Client: The target is a DUF3892 domain-containing protein from Methanobacterium.

Its sequence is: MADYGITGVKYDSIGKHIEWVKVGEFTGSSFGIRENWLRTKVISEFEKGKTFITVLKHGDRLKKGLDISIVTVNGKKYIRTDNNDKNSDNLKDIPEFP

My starting design, an 83-residue minibinder, is: DAAFEEFRERIKKLTKKLGLSKKAQKAFNKLDNNDLREIYEEFLEAPSKEAAIRQFQKYAKKFGLDFSKEDVELLFSIEVDDD

Here is the predicted structure of the unmutated complex.
């Protein structure tokens, strides 16, 4: 597994960028208590060499999703699961949280 | 409800291992599954992991259960399936 898993997103008021994520830490395949991280903390941990995946809820079980990467478009960083050069954040199948 | 059942079993094992008071074990065993599920879901996700751990430690201490941070982390951990 990766170092971290993301289970939720919260977009900014404009709806263009992820503002918050819900993140848990892996120890092997064991996934811990989730907490809220700012977008900037996600990028900072990425730059330290940490790895992230999406974690999907299927019923009452959790399953490994997709690898997450940072894509740079015109000098700006975006958080994506598809590795496309788009000027937006996108985490496939991750639900928004209030 | 595999995650919740595992949480319940881990509490039973940990309270037995720690040798805490029979009063605390009896009080905890009287909680019904709905109450215990609500507690599990309340502390599984939080704005802050450290705050959630402290709040759960406080809650458990009312039953005489003195969990370490590592104990709480284990109680709320879940295996993620890797297809």
């Amino acid at each position: 597994m990766a170092d971290y898993g993301i289970t939720g997103v919260k977009y900014d008021s404009i709806g263009k960028h992820i503002e918050w994520v819900k993140v848990g830490e892996f120890t092997g395949s064991s996934f811990g208590i989730r907490e809220n991280w700012l977008r900037t903390k996600v990028i900072s941990e990425f730059e330290k060499g940490k790895t992230f995946i999406t974690v999907l809820k299927h019923g009452d079980r959790l399953k490994k999703g997709l690898d997450i990467s940072i894509v740079t478009v015109n000098g700006k960083k975006y958080i994506r699961t598809d590795n496309n050069d788009k000027n937006s954040d996108n985490l496939k199948d991750i639900p928004e949280f209030p | 409800d595999a995650a919740f059942e595992e949480f319940r079993e881990r509490i039973k094992k940990l309270t037995k291992k720690l040798g805490l008071s029979k009063k605390a074990q009896k009080a905890f065993n009287k909680l019904d599954n709905n109450d215990l599920r609500e507690i599990y879901e309340e502390f599984l996700e939080a704005p802050s992991k450290e705050a959630a751990i402290r709040q759960f430690q406080k809650y458990a201490k009312k039953f005489g259960l003195d969990f370490s941070k590592e104990d709480v982390e284990l109680l709320f951990s879940i295996e993620v399936d890797d297809d």

Where does it sit?

Consultant: On a patch of strands and loops. The target offers hydrophobic side chains at F26, F31, I33, V55 and L62, positive charges including K22, R34, R61 and K64, and acidic ones such as E25. The binder meets it mainly through its C-terminal tail and the stretch from the end of helix 3 into helix 4. Every structure and outcome here is computed, not measured.

Client: What happens with F76Y in helix 5 and I78L in the tail?

Consultant: The variant scores far below the starting design, which stays the incumbent. F76 rests against target I33, while I78 lies against target F31 and L62 and pairs backbones with F31. With the added hydroxyl and shifted branch, the model finds no reliable placement. Either swap could be responsible.

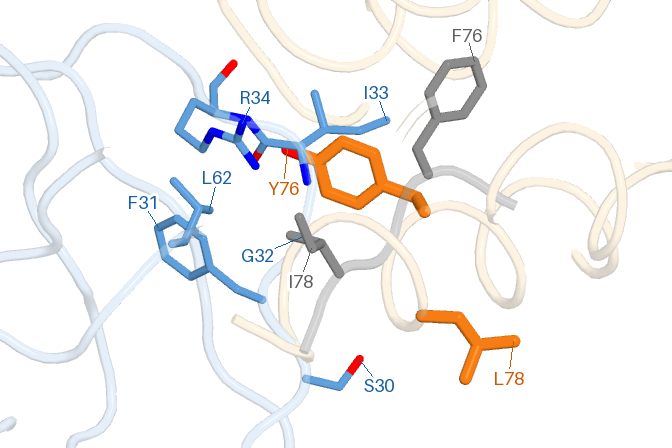
F76Y and I78L overlaid on the earlier pose, with old side chains gray, new ones orange, and target residues including F31, I33 and L62 blue. Throughout, dashed lines are the polar contacts of just the one model drawn; the text follows the consensus of the predictions, so the two can differ.

Client: And F43Q, in helix 3?

Consultant: Predicted binding is about unchanged, so F43 stays. It only grazes target I33, and glutamine likewise brushes I33 and R34. Binder L44 loses its backbone hydrogen bond to target R34, and binder K49 its salt bridge to target E25, apparently at little cost.

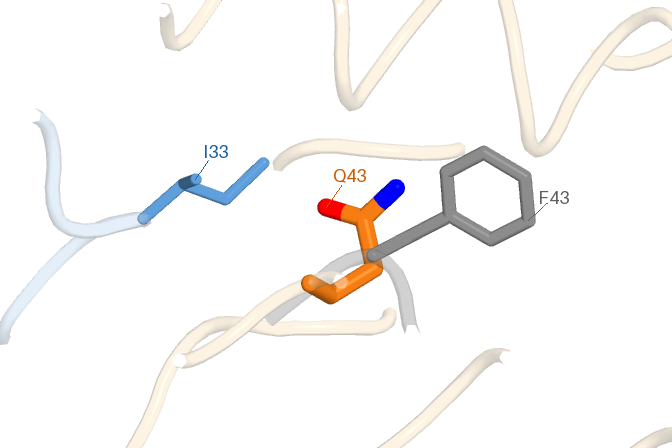
F43Q beside target I33.

Client: What about V80D in the tail?

Consultant: The modelled interaction gets much weaker. V80 nestles among target M1, F26, F31, V55, L62, K63 and K64, its backbone bonded to target S29. Aspartate leaves no dependable pose, probably because burying a charge in this largely oily pocket is costly.

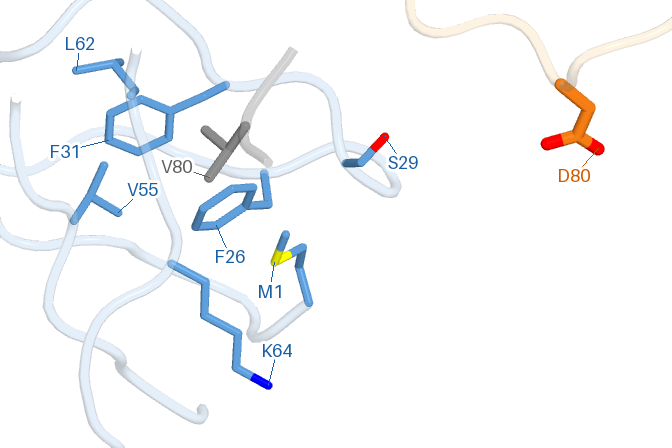
V80D overlaid on the earlier pose, among target F26, F31, V55 and L62.

Client: How does K49F, in helix 4, fare?

Consultant: It is far less likely to bind, by the model. K49 pairs with target E25, lies along I33 and E35, and makes a backbone hydrogen bond with E35. Phenylalanine gives no convincing complex. Since F43Q sheds the salt bridge harmlessly, lysine's slim, flexible shape may matter alongside its charge.

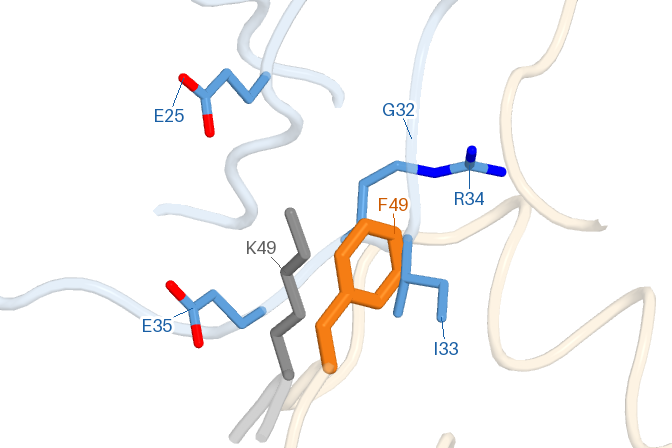
K49F overlaid on the earlier pose, near target E25, I33 and E35.

Client: Suppose I combine I53Y in helix 4 with D81A in the tail?

Consultant: That scores below the incumbent. Tyrosine leans on target I33, which isoleucine hardly reaches, and A81 keeps the backbone bonds to target L62 and K64. However, binder E45 loses target K22, and binder L44 its backbone bond to target R34. Those losses may explain the drop, but neither swap is isolated.

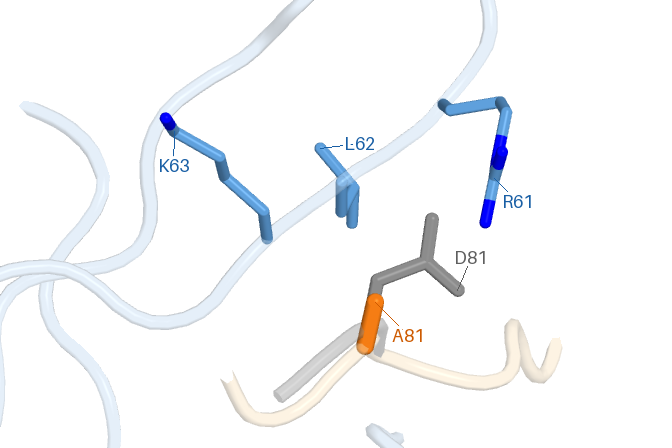
D81A beside target R61, L62 and K63.

Client: What does E45Y do, in the loop after helix 3?

Consultant: It is predicted to weaken binding greatly. E45 forms salt bridges with target K22 and R34. Neutral tyrosine cannot replace them, which may be why no trustworthy pose emerges.

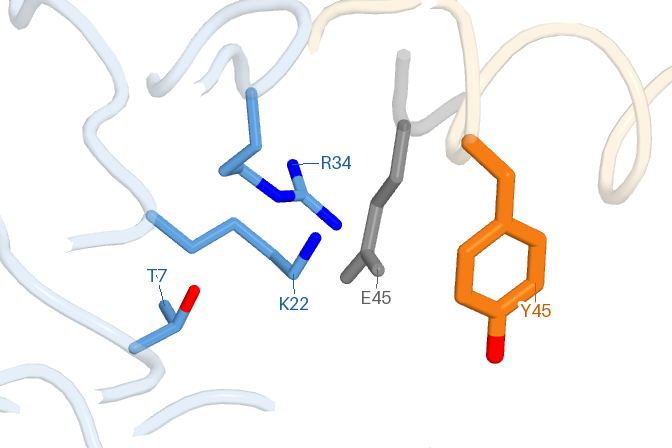
E45Y overlaid on the earlier pose, near target T7, K22 and R34.

Client: And A46G in that loop, together with K49E?

Consultant: The pair scores far below the incumbent, with no settled placement. A46 pairs backbones with target R34, and glycine may loosen that loop. K49E puts a negative charge where lysine faces the target's acidic E25 and E35. Both are plausible causes.

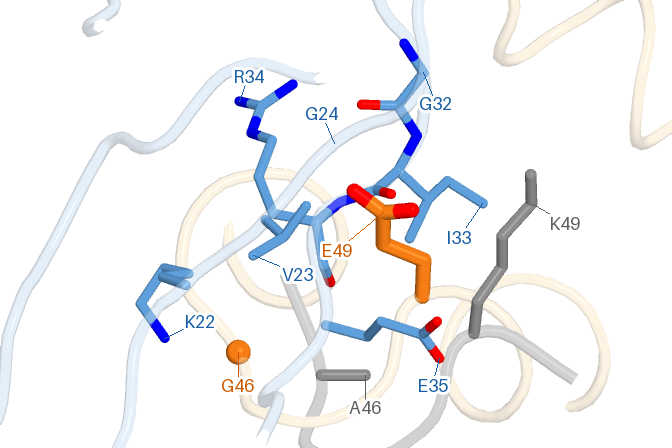
A46G and K49E overlaid on the earlier pose, near target I33, R34 and E35.

Client: What about E45R?

Consultant: The model makes binding much less likely and cannot place the binder reliably. Arginine presumably repels target K22 and R34, which glutamate attracts. Taken with E45Y, this suggests the position needs a negative charge.

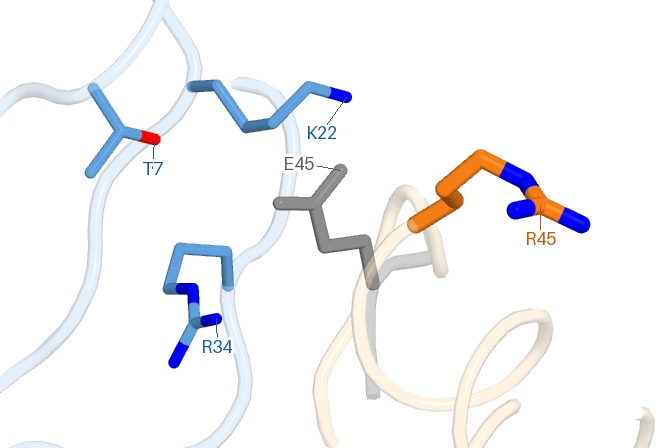
E45R overlaid on the earlier pose, near target K22 and R34.

Client: How about A3G, in helix 1?

Consultant: It scores above the incumbent and takes its place. A3 just brushes target D60, and glycine makes no lasting contact, so the contacts don't explain the gain.

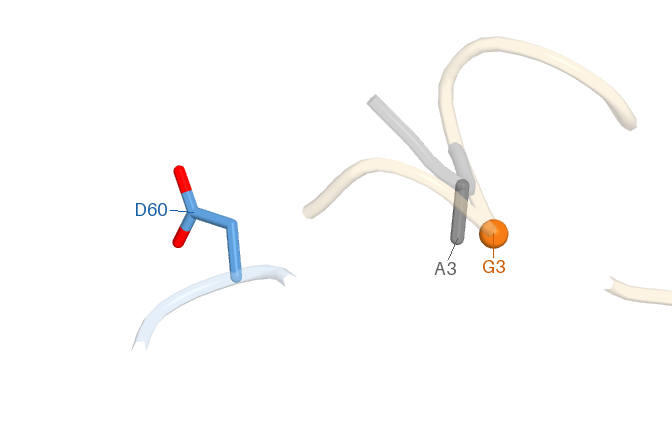
A3G near target D60.

Client: With G3 carried forward, what does I78A do?

Consultant: It scores about level, and I78 stays. Alanine gives up the packing against target F31 and L62 but keeps the backbone bond to F31. The backbone seems to matter more here than side-chain bulk.

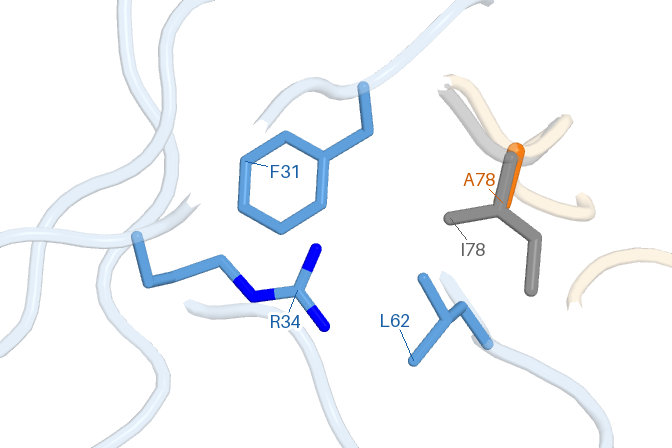
I78A near target F31, R34 and L62.

Client: And K49Y with E79A in the tail?

Consultant: The modelled interaction gets far weaker, leaving no credible pose. The swaps remove the lysine facing target E25 and E35 and a glutamate that hydrogen-bonds to target S29. K49F makes the aromatic ring a suspect, though E79A may contribute.

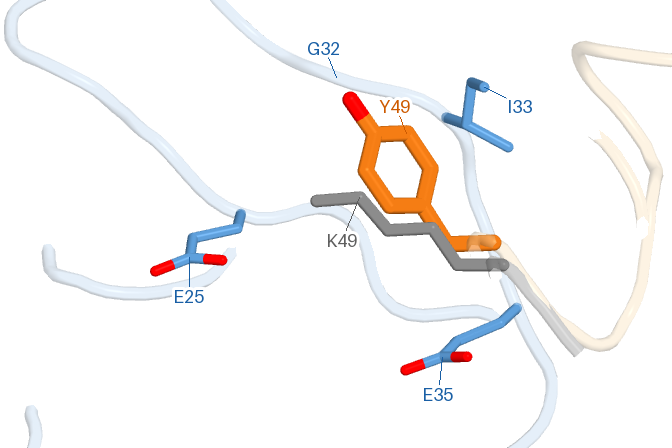
K49Y overlaid on the earlier pose, near target E25, I33 and E35.

Client: What about S77L and D81E, both in the tail?

Consultant: Together they are predicted to strengthen binding, and this variant becomes the incumbent. Leucine trades serine's hydrogen bond to target S30 for packing against S30 and F31. E81 keeps aspartate's salt bridge to target R61 and backbone bonds to L62 and K64, while its longer side chain lies against R61 instead of K63. Binder D82 shifts its packing from target M1 to K64. Added nonpolar contact may help, but neither swap can take sole credit.

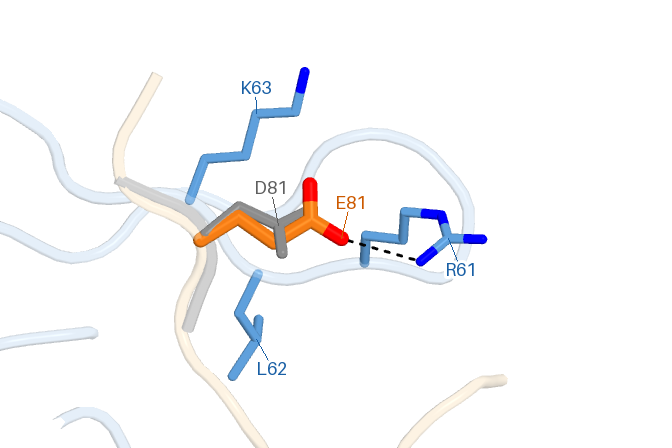
D81E beside target R61, L62 and K63.

Client: On that design, how does V80I fare?

Consultant: It scores below the incumbent. Isoleucine keeps most of valine's pocket contacts but loses target V55, and binder L77 and D82 stop packing against target F31 and K64, respectively. The pocket appears to select for size as well as hydrophobicity.

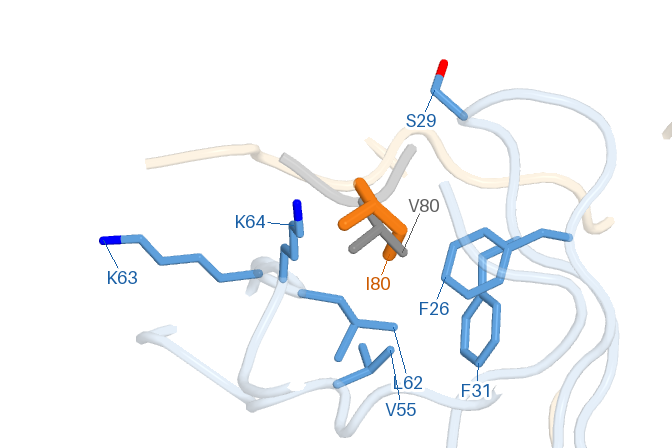
V80I among target F26, F31, V55 and L62.

Client: And V80I with L44E, at the end of helix 3?

Consultant: Predicted binding falls far below the incumbent's. I80 again misses target V55. E44 forms a salt bridge with target R34, replacing leucine's packing and backbone bond, while binder E45 loses its bridges to target K22 and R34. Since V80I alone costs less, L44E probably adds harm, perhaps by competing with its neighbour.

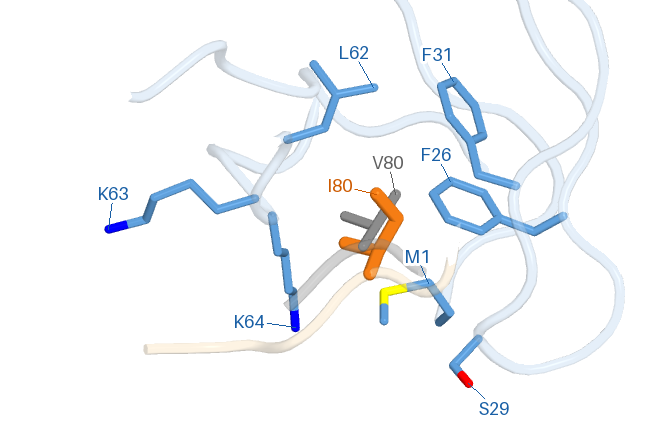
V80I in the double variant, near target M1, F26, F31 and L62.

Client: What does R10N do, in helix 1?

Consultant: It makes binding far less likely, by the model. Neither residue holds any contact with the target. Binder I78 loses its packing on target F31, but I78A tolerates that, so the contacts offer little explanation. Asparagine suits helices poorly and might unsettle the binder's fold.

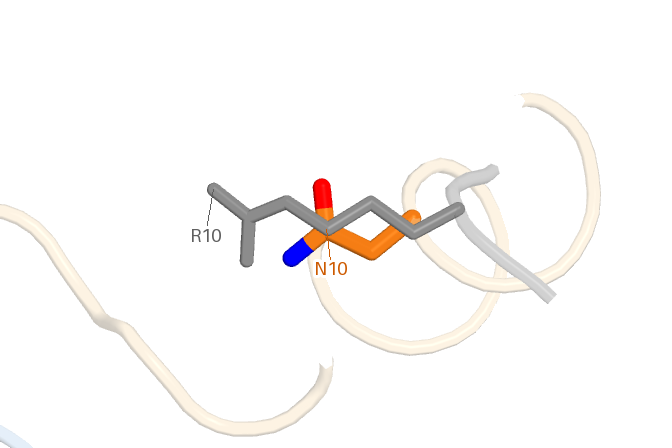
R10N, with no target residue close enough to draw.

Client: And E79P?

Consultant: The modelled interaction holds about steady, so the incumbent stays. E79 hydrogen-bonds to target S29 and S30, whereas proline only skims them and L62. Those bonds appear dispensable, unless proline's rigidity offsets their loss.

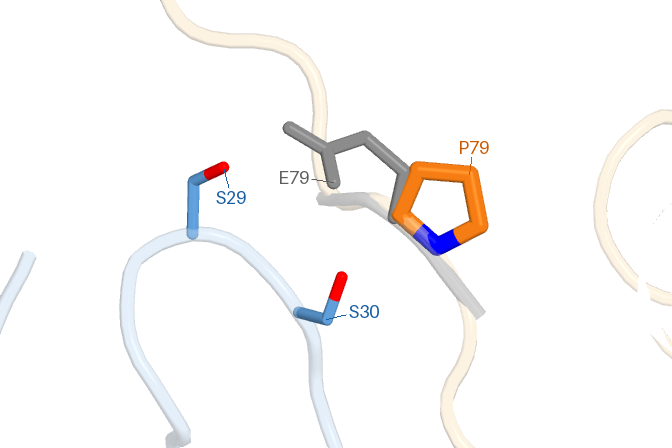
E79P beside target S29 and S30.

Client: Which design comes out best overall?

Consultant: The one carrying A3G, S77L and D81E. It scores far above the start, and the model is confident in its interface.

Its sequence is: DAGFEEFRERIKKLTKKLGLSKKAQKAFNKLDNNDLREIYEEFLEAPSKEAAIRQFQKYAKKFGLDFSKEDVELLFLIEVEDD

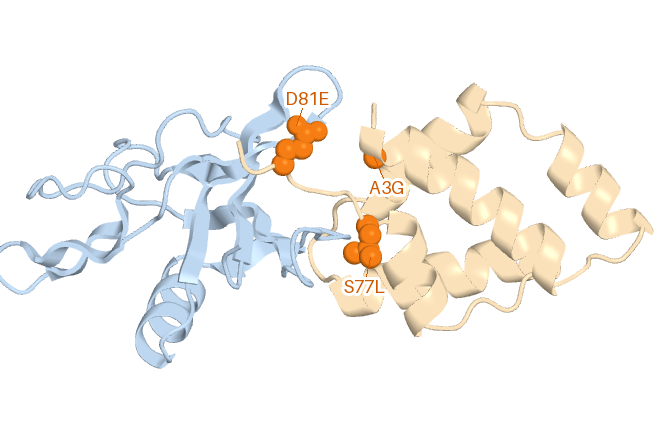
The final complex, with the target pale blue, the binder pale orange, and A3G, S77L and D81E as orange spheres.

Client: So what does this target want from a binder?

Consultant: The predictions favor a tail that pairs backbones with target S29, F31, L62 and K64, with a compact hydrophobic valine at binder position 80 filling the pocket. Leucine at 77 and glutamate at 81 are favored as a pair, against target F31 and R61. Elsewhere the binder does best with glutamate at 45 between target K22 and R34, leucine beside it at 44, and a flexible lysine at 49 facing target E25 and E35. Glycine at 3 and arginine at 10 are preferred for reasons the contacts don't reveal.

Binder positions 43, 78 and 79 each tolerate a quite different side chain. The things to avoid are charge or extra bulk at 80, losing the acid at 45, adding one at 44, and an aromatic ring at 49.